# A nanobody on the helical face of MraZ

The surface this nanobody covers on MraZ, a bacterial transcriptional regulator, is largely nonpolar. Leucines and aromatic rings from helices and strands form its center, with polar and charged groups around the rim.

Target sequence: MFIGEYQHNIDPKKRLALPSKFRKELGNKVVVTRGLDKCLFVYPAKIWKELAEKLGTLPMGESTTRSFVRLMLAGAVEGDMDSQGRVLLPEYLKEYAGLDKNVTVAGLFNRLEIWDEKKWNTYKTKAEENTDEIAEQLGKLGIY

Starting nanobody: EVQLVESGGGLVQAGGSLRLSCVASGIFAGLDFMAWYRQPPGNERDWVATIIGDETIYADSVKGRFTVSRDNAKNTLYLQMNSLEPEDTATYYCWDFLQVIWGQGTLVTVSS

Predicted structure:
């Protein structure tokens, strides 16, 4: 289970250290791909396999669904974490998510999301302003 | 823990209607990319409908009869089933693509 926000940096070799707290649960291989809301998704390889199988069975008649599923599957990169817990982020994924040096790695239960740090902070501020009841409900449940 | 719990199943006469609910509970439970599947007795699980963002797509066998909707304030996904036929008899499951989890299912039996 992945929970929390962690601020990290992409190094000059386009690698990102994933939070050490998550490395055991991620395993040796992860999949990085395009996510919703112009972020990247990171899944443990075993979780990704089940997701990809279900994505592959969807009928591809709707153009928007077809486009996103295609981008998510075709853009996925399986990578080994190195001894320091780093994974390589291909340039096309960095461009998709608008990633610069400073990123936020957020835990979303079964996956990580990689966001540009400034975009993440803007997203959080907007969400808090628009739905105080949702944030209050989550706080009452002890989620964050 | 994130969980999906379906409800609203039951016995209904052919031509009737039912509304299924799938409540997502737990941290960061969201309804951004969800699906309904069904498993007829003795068969494999078949895709019924998917919602992603503002778009919905349906299997040909249910198009025009079934409607997916959601209530984000209640973290609930709905399947409105109209003009039910005996072939719609199945256990209905919701699926979360992002969390990669199934609900436990709710049984729908359509009598002729």
């Amino acid at each position: 289970m992945f929970i929390g926000e962690y601020q990290h940096n992409i190094d000059p070799k386009k690698r990102l250290a994933l939070p050490s707290k998550f490395r055991k649960e991620l395993g040796n291989k992860v999949v990085v791909t395009r996510g919703l809301d112009k972020c990247l998704f990171v899944y443990p390889a075993k979780i990704w396999k089940e997701l990809a199988e279900k994505l592959g069975t969807l009928p591809m008649g709707e153009s928007t669904t077809r486009s996103f599923v295609r981008l998510m599957l075709a853009g996925a990169v399986e990578g080994d974490m190195d001894s320091q817990g780093r994974v390589l982020l291909p340039e096309y994924l960095k461009e998709y998510a608008g990633l610069d040096k400073n990123v936020t790695v957020a835990g979303l239960f079964n996956r990580l999301e990689i966001w540009d740090e400034k975009k993440w902070n803007t997203y959080k501020t907007k969400a808090e302003e628009n739905t105080d009841e949702i944030a209050e409900q989550l706080g009452k449940l002890g989620i964050y | 823990e994130v969980q999906l719990v379906e409800s609203g199943g039951g016995l209904v006469q052919a031509g009737g209607s039912l509304r299924l609910s799938c409540v997502a509970s737990g941290i960061f439970a969201g309804l951004d990319f969800m699906a309904w599947y069904r498993q007829p007795p003795g068969n494999e699980r078949d895709w019924v409908a998917t919602i992603i963002g503002d778009e919905t797509i349906y299997a040909d066998s249910v198009k025009g009869r079934f409607t997916v909707s959601r209530d984000n304030a209640k973290n609930t996904l709905y399947l409105q089933m109209n003009s039910l036929e005996p072939e719609d008899t199945a256990t209905y499951y919701c699926w979360d693509f992002l969390q990669v989890i199934w609900g436990q299912g709710t049984l729908v039996t359509v009598s002729s």

Residues are numbered sequentially along each chain, without an antibody numbering scheme. At the outset, the binder's CDR3 loop lies against the helix bearing target L51, K54 and L55 and reaches the strand residues L36, F41 and Y43. CDR2 covers the target's E62 to F68 stretch, while CDR1 and the framework add further packing.

All structures and binding effects here are computed, and none has been tested experimentally. Each candidate is built from and compared with the incumbent, the best design so far.

## CDR3 at the target's strands

For L98I, the predicted change in binding is a large decrease. Binder L98 rests against target L36, F41 and R111, and its backbone hydrogen-bonds to Y43, N110 and R111. With isoleucine, no reliable pose emerges. Branching next to the backbone may be awkward in this version of the loop.

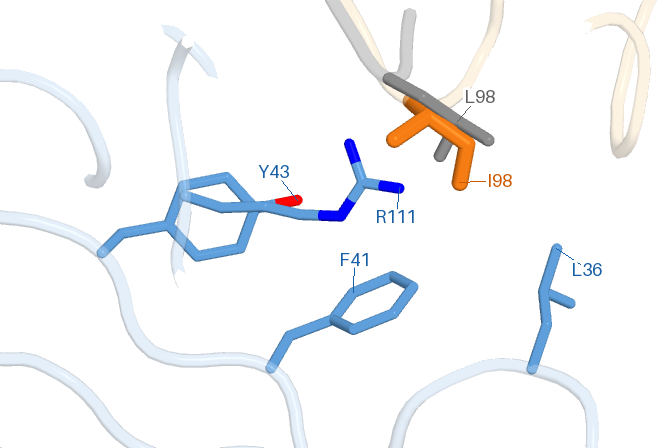
L98I near target L36, F41, Y43 and R111, with the old side chain gray, the new one orange and target residues blue. In every panel, a dashed line is a polar contact in that particular model; the text counts only contacts that most of the models share.

Q99R has a gain in complex formation as its modeled consequence, and becomes the incumbent. The arginine keeps a backbone hydrogen bond to target N110 but gives up glutamine's packing with F109 and its bond to the L108 backbone. These losses do not explain the gain. Packing also shifts elsewhere, with binder F33 and T50 reaching target L36 and L58 respectively, so the nanobody may settle differently.

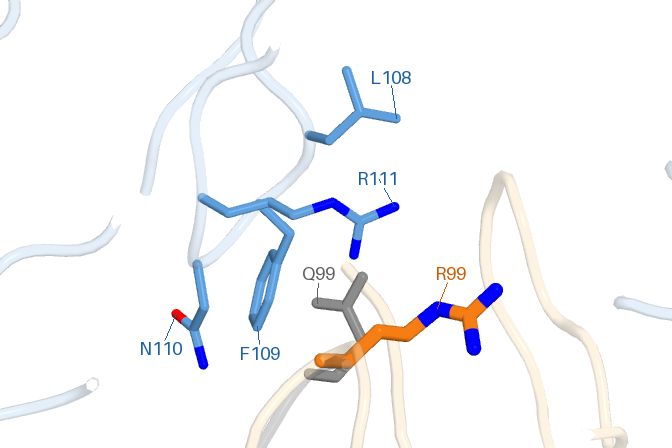
Q99R beside target L108, F109, N110 and R111.

## The CDR2 and CDR1 flanks

T50D lowers this binder's predicted affinity. In CDR2, T50 lies against target L58, which aspartate only grazes. A carboxylate is probably a poor neighbor for leucine, which cannot replace the water that a charge sheds on burial.

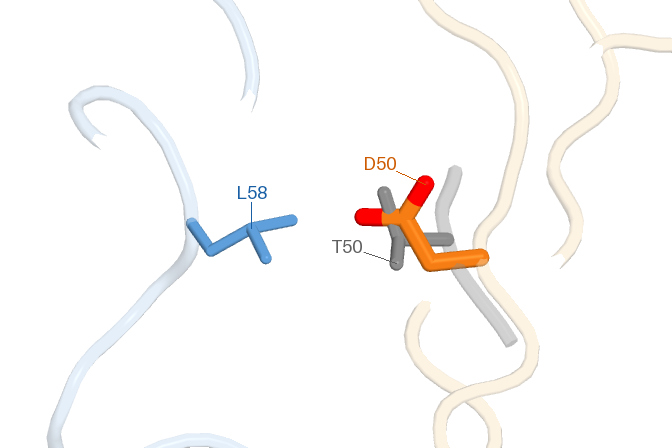
T50D beside target L58.

The I57Y form of the binder is expected to grip the target far less tightly. I57, also in CDR2, contacts target P59 and E62, whereas the tyrosine candidate cannot be placed with confidence. The ring may be too bulky for this position beside the target loop.

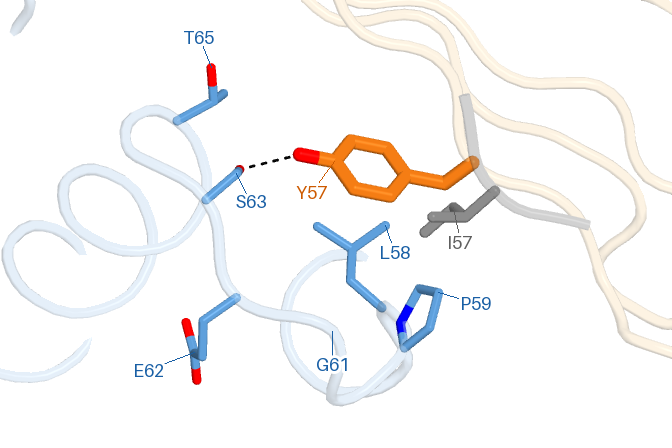
I57Y with target L58, P59, G61, E62, S63 and T65.

Per the model, F28D probably lowers affinity. The CDR1 phenylalanine leans on target L108, and aspartate finds no lasting partner. Loss of this nonpolar contact is a plausible cause, although packing also rearranges around binder F33 and CDR2.

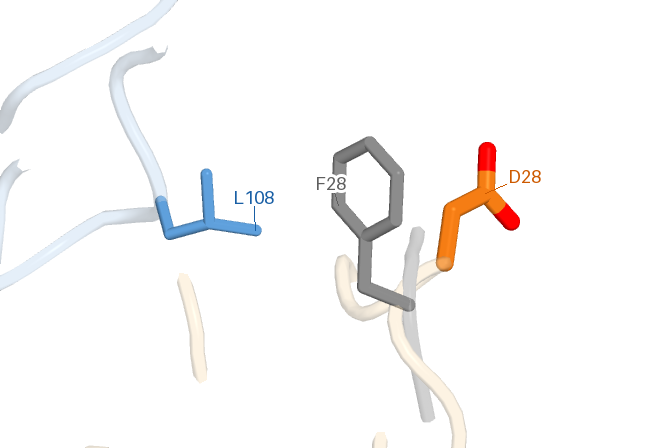
F28D beside target L108.

When I52V is modeled, it appears to impair binding. In CDR2, I52 spans target T64, T65 and F68, while valine, one carbon smaller, reaches only T65. Among other shifts, binder F97 also loses target F68, suggesting that coverage of this ring matters.

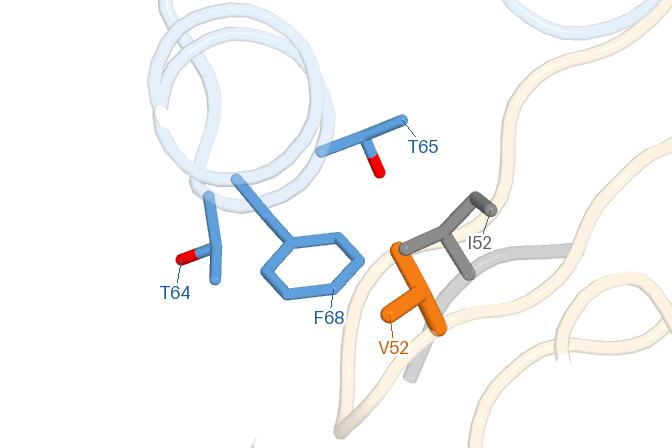
I52V with target T64, T65 and F68.

For I52P, the computed change in binding is a large decrease, and no dependable pose remains. Like valine, proline presumably lacks the reach to cover target T64 and F68, and it also constrains the backbone and removes an amide hydrogen. The incumbent still carries Q99R alone.

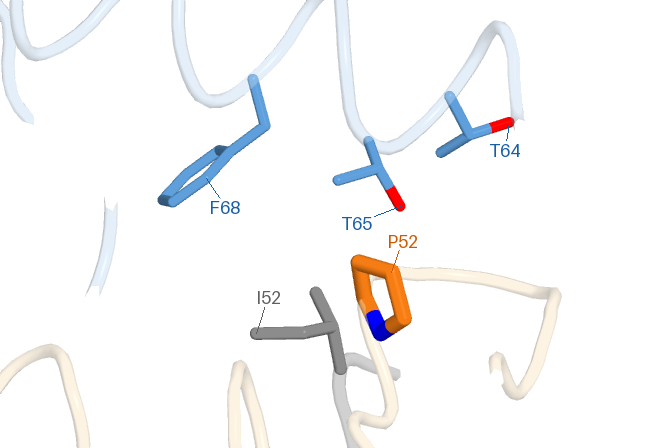
I52P with target T64, T65 and F68.

## The nonpolar center and its edges

L98I, now made alongside R99, brings a predicted gain in complex formation and is carried forward. In this background, binder L98 packs against target F68 and no longer against L36 or F41. Isoleucine touches all three, keeping the backbone hydrogen bond to target Y43 but losing the one to R111. Only Q99R separates this candidate from the earlier L98I, so the neighboring residue probably seats the loop in a way that suits isoleucine.

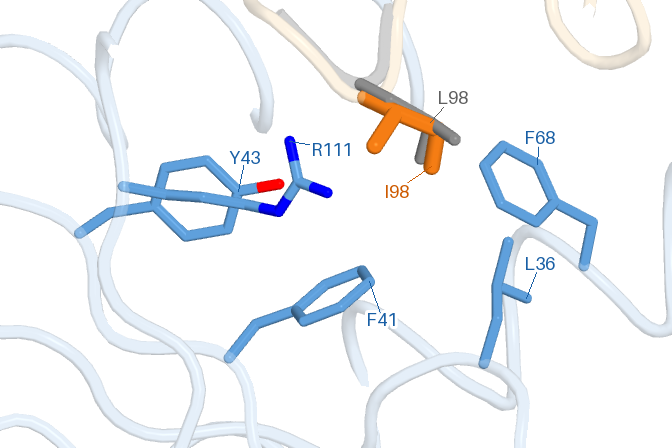
L98I with target L36, F41, Y43, F68 and R111.

I52R/E55Y/F97L sharply lowers the binder's modeled affinity and leaves its placement uncertain. In the incumbent, I52 covers target T64, T65 and F68, and binder E55 hydrogen-bonds to the target backbone from S63 to T65. Binder F97 lies across target L51, K54, L55, L58 and F68. Burying a charge, removing a carboxylate and shrinking a central side chain could each be costly, but their effects cannot be separated.

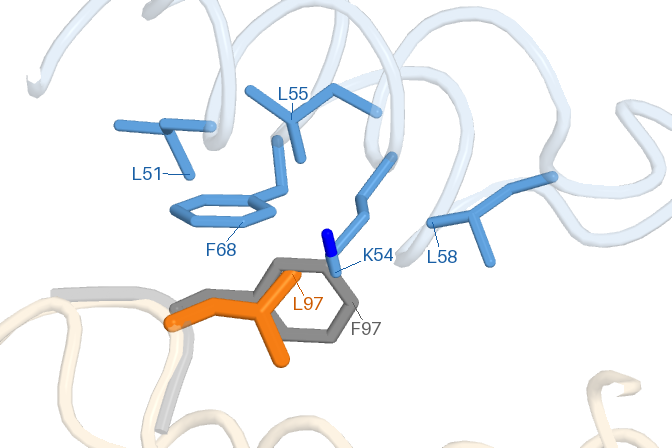
F97L, with the variant laid onto the earlier design's pose, among target L51, K54, L55, L58 and F68.

The I101E form is predicted to hold the target much more loosely. I101 in CDR3 meets the ring of target F109, and the glutamate candidate has no trustworthy pose. A negative charge is likely a poor substitute for hydrocarbon against that ring.

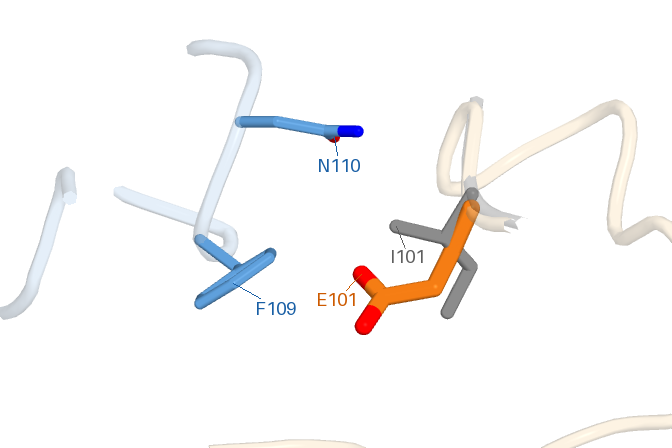
I101E near target F109 and N110.

## Along the target's helices and their connecting loop

According to the model, T50H probably leaves affinity about the same. Histidine retains the contact with target L58, adds P59 and hydrogen-bonds to T65, while binder I57 loses its hold on P59. The exchange may roughly balance, and the incumbent stands.

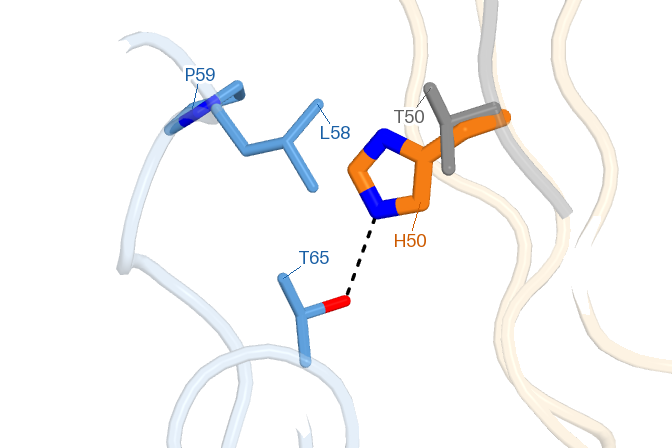
T50H with target L58, P59 and T65.

The candidate modeled next is T50H/I57V/V100P, which appears to enhance binding and becomes the incumbent. Binder H50 again reaches target P59 and bonds to T65, while V57 contacts target E62 in place of P59. In CDR3, P100 preserves valine's packing with target Y43, I47 and L51 and its backbone bond to N110. Binder I98 gains a backbone bond to target R111, and R99 loses its own to N110.

The smaller V57 may make room for histidine, and proline may stiffen CDR3 in a useful shape. Since T50H alone makes little difference, the gain seems to need at least one of its companions, but neither is examined separately.

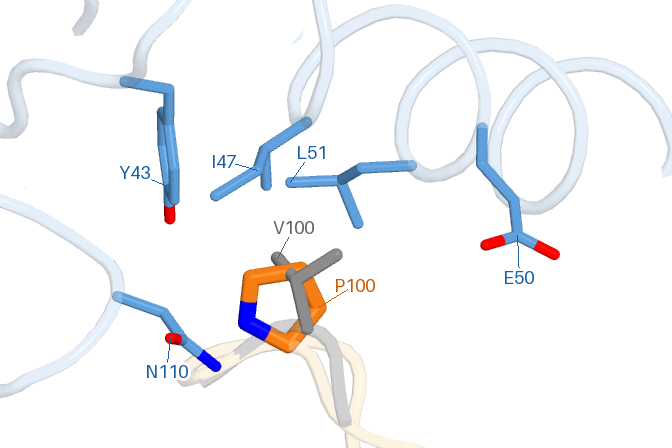
V100P with target Y43, I47, E50, L51 and N110.

For E55D, the predicted change in binding is essentially none. The shorter side chain still touches and hydrogen-bonds to target T64 and remains near the like charge of E62. It loses the bonds to T65 and to the T64 backbone, and the contacts do not explain why this costs so little. The incumbent keeps E55.

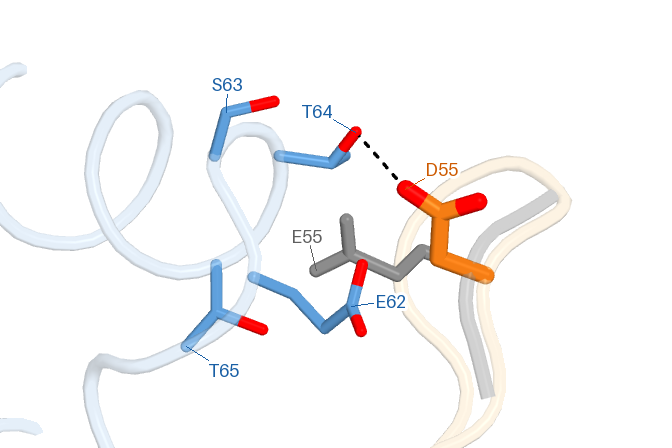
E55D with target E62, S63, T64 and T65.

F33Y/I52M/P100K brings a large computed loss in complex formation, with no credible pose. All three original side chains meet nonpolar groups: binder F33 touches target L36 and F68, I52 shares F68, and P100 sits against target Y43, I47 and L51. A hydroxyl or a charge may be hard to bury here, and methionine may fit differently, but no single substitution can be blamed.

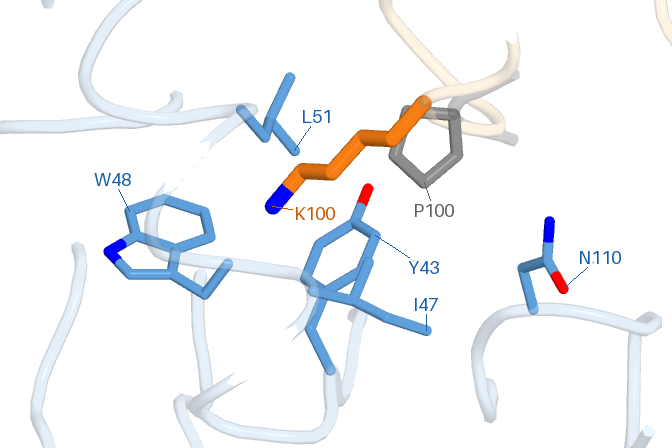
P100K, with the variant laid onto the earlier design's pose, among target Y43, I47, W48, L51 and N110.

F97I greatly lowers this binder's expected affinity. The phenylalanine bridges target L51, K54, L55, L58 and F68, whereas isoleucine retains only F68. Binder W95, I98 and P100 also lose some packing. Nonpolar character alone seems insufficient, and the ring's breadth probably helps seat the rest of CDR3.

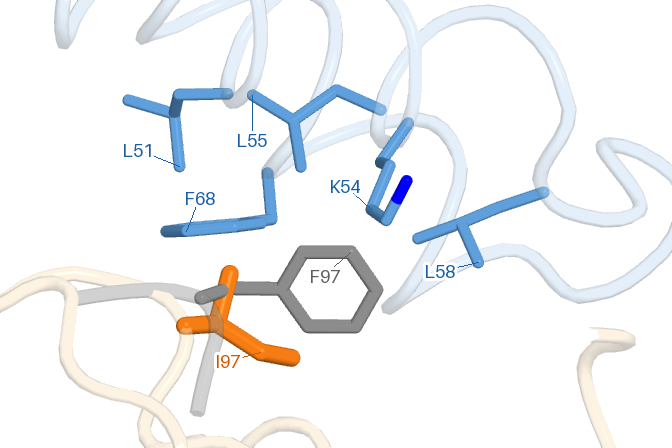
F97I with target L51, K54, L55, L58 and F68.

## The interface as a whole

The best design overall carries T50H/I57V/L98I/Q99R/V100P. It is predicted to bind far better than the starting nanobody, with moderate confidence in the modeled interface.

Final sequence: EVQLVESGGGLVQAGGSLRLSCVASGIFAGLDFMAWYRQPPGNERDWVAHIIGDETVYADSVKGRFTVSRDNAKNTLYLQMNSLEPEDTATYYCWDFIRPIWGQGTLVTVSS

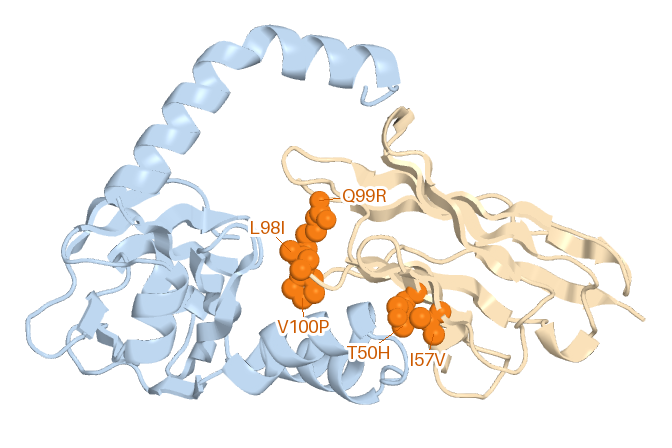
The final complex, with the target pale blue, the binder pale orange and side chains that differ from the start as orange spheres.

The predictions favor a binder that covers MraZ's nonpolar center with closely fitted side chains. CDR3 supplies a broad ring at position 97, isoleucine at 98 when arginine occupies 99, and a compact nonpolar residue at 100. Binder F33 and I52 complete the cluster around target F68, while W95 and W102 lie over target E50 and K54. At the polar rim, the predictions accept either acidic residue at binder position 55 and favor H50 in combination with V57 and P100.

They disfavor acidic side chains at binder positions 28, 50 and 101, each examined where it faces a nonpolar target residue. They also argue against tyrosine at 57, valine or proline at 52, and removal of the ring at 97. These preferences can depend on neighbors, since one adjacent substitution is enough to reverse the predicted effect of L98I.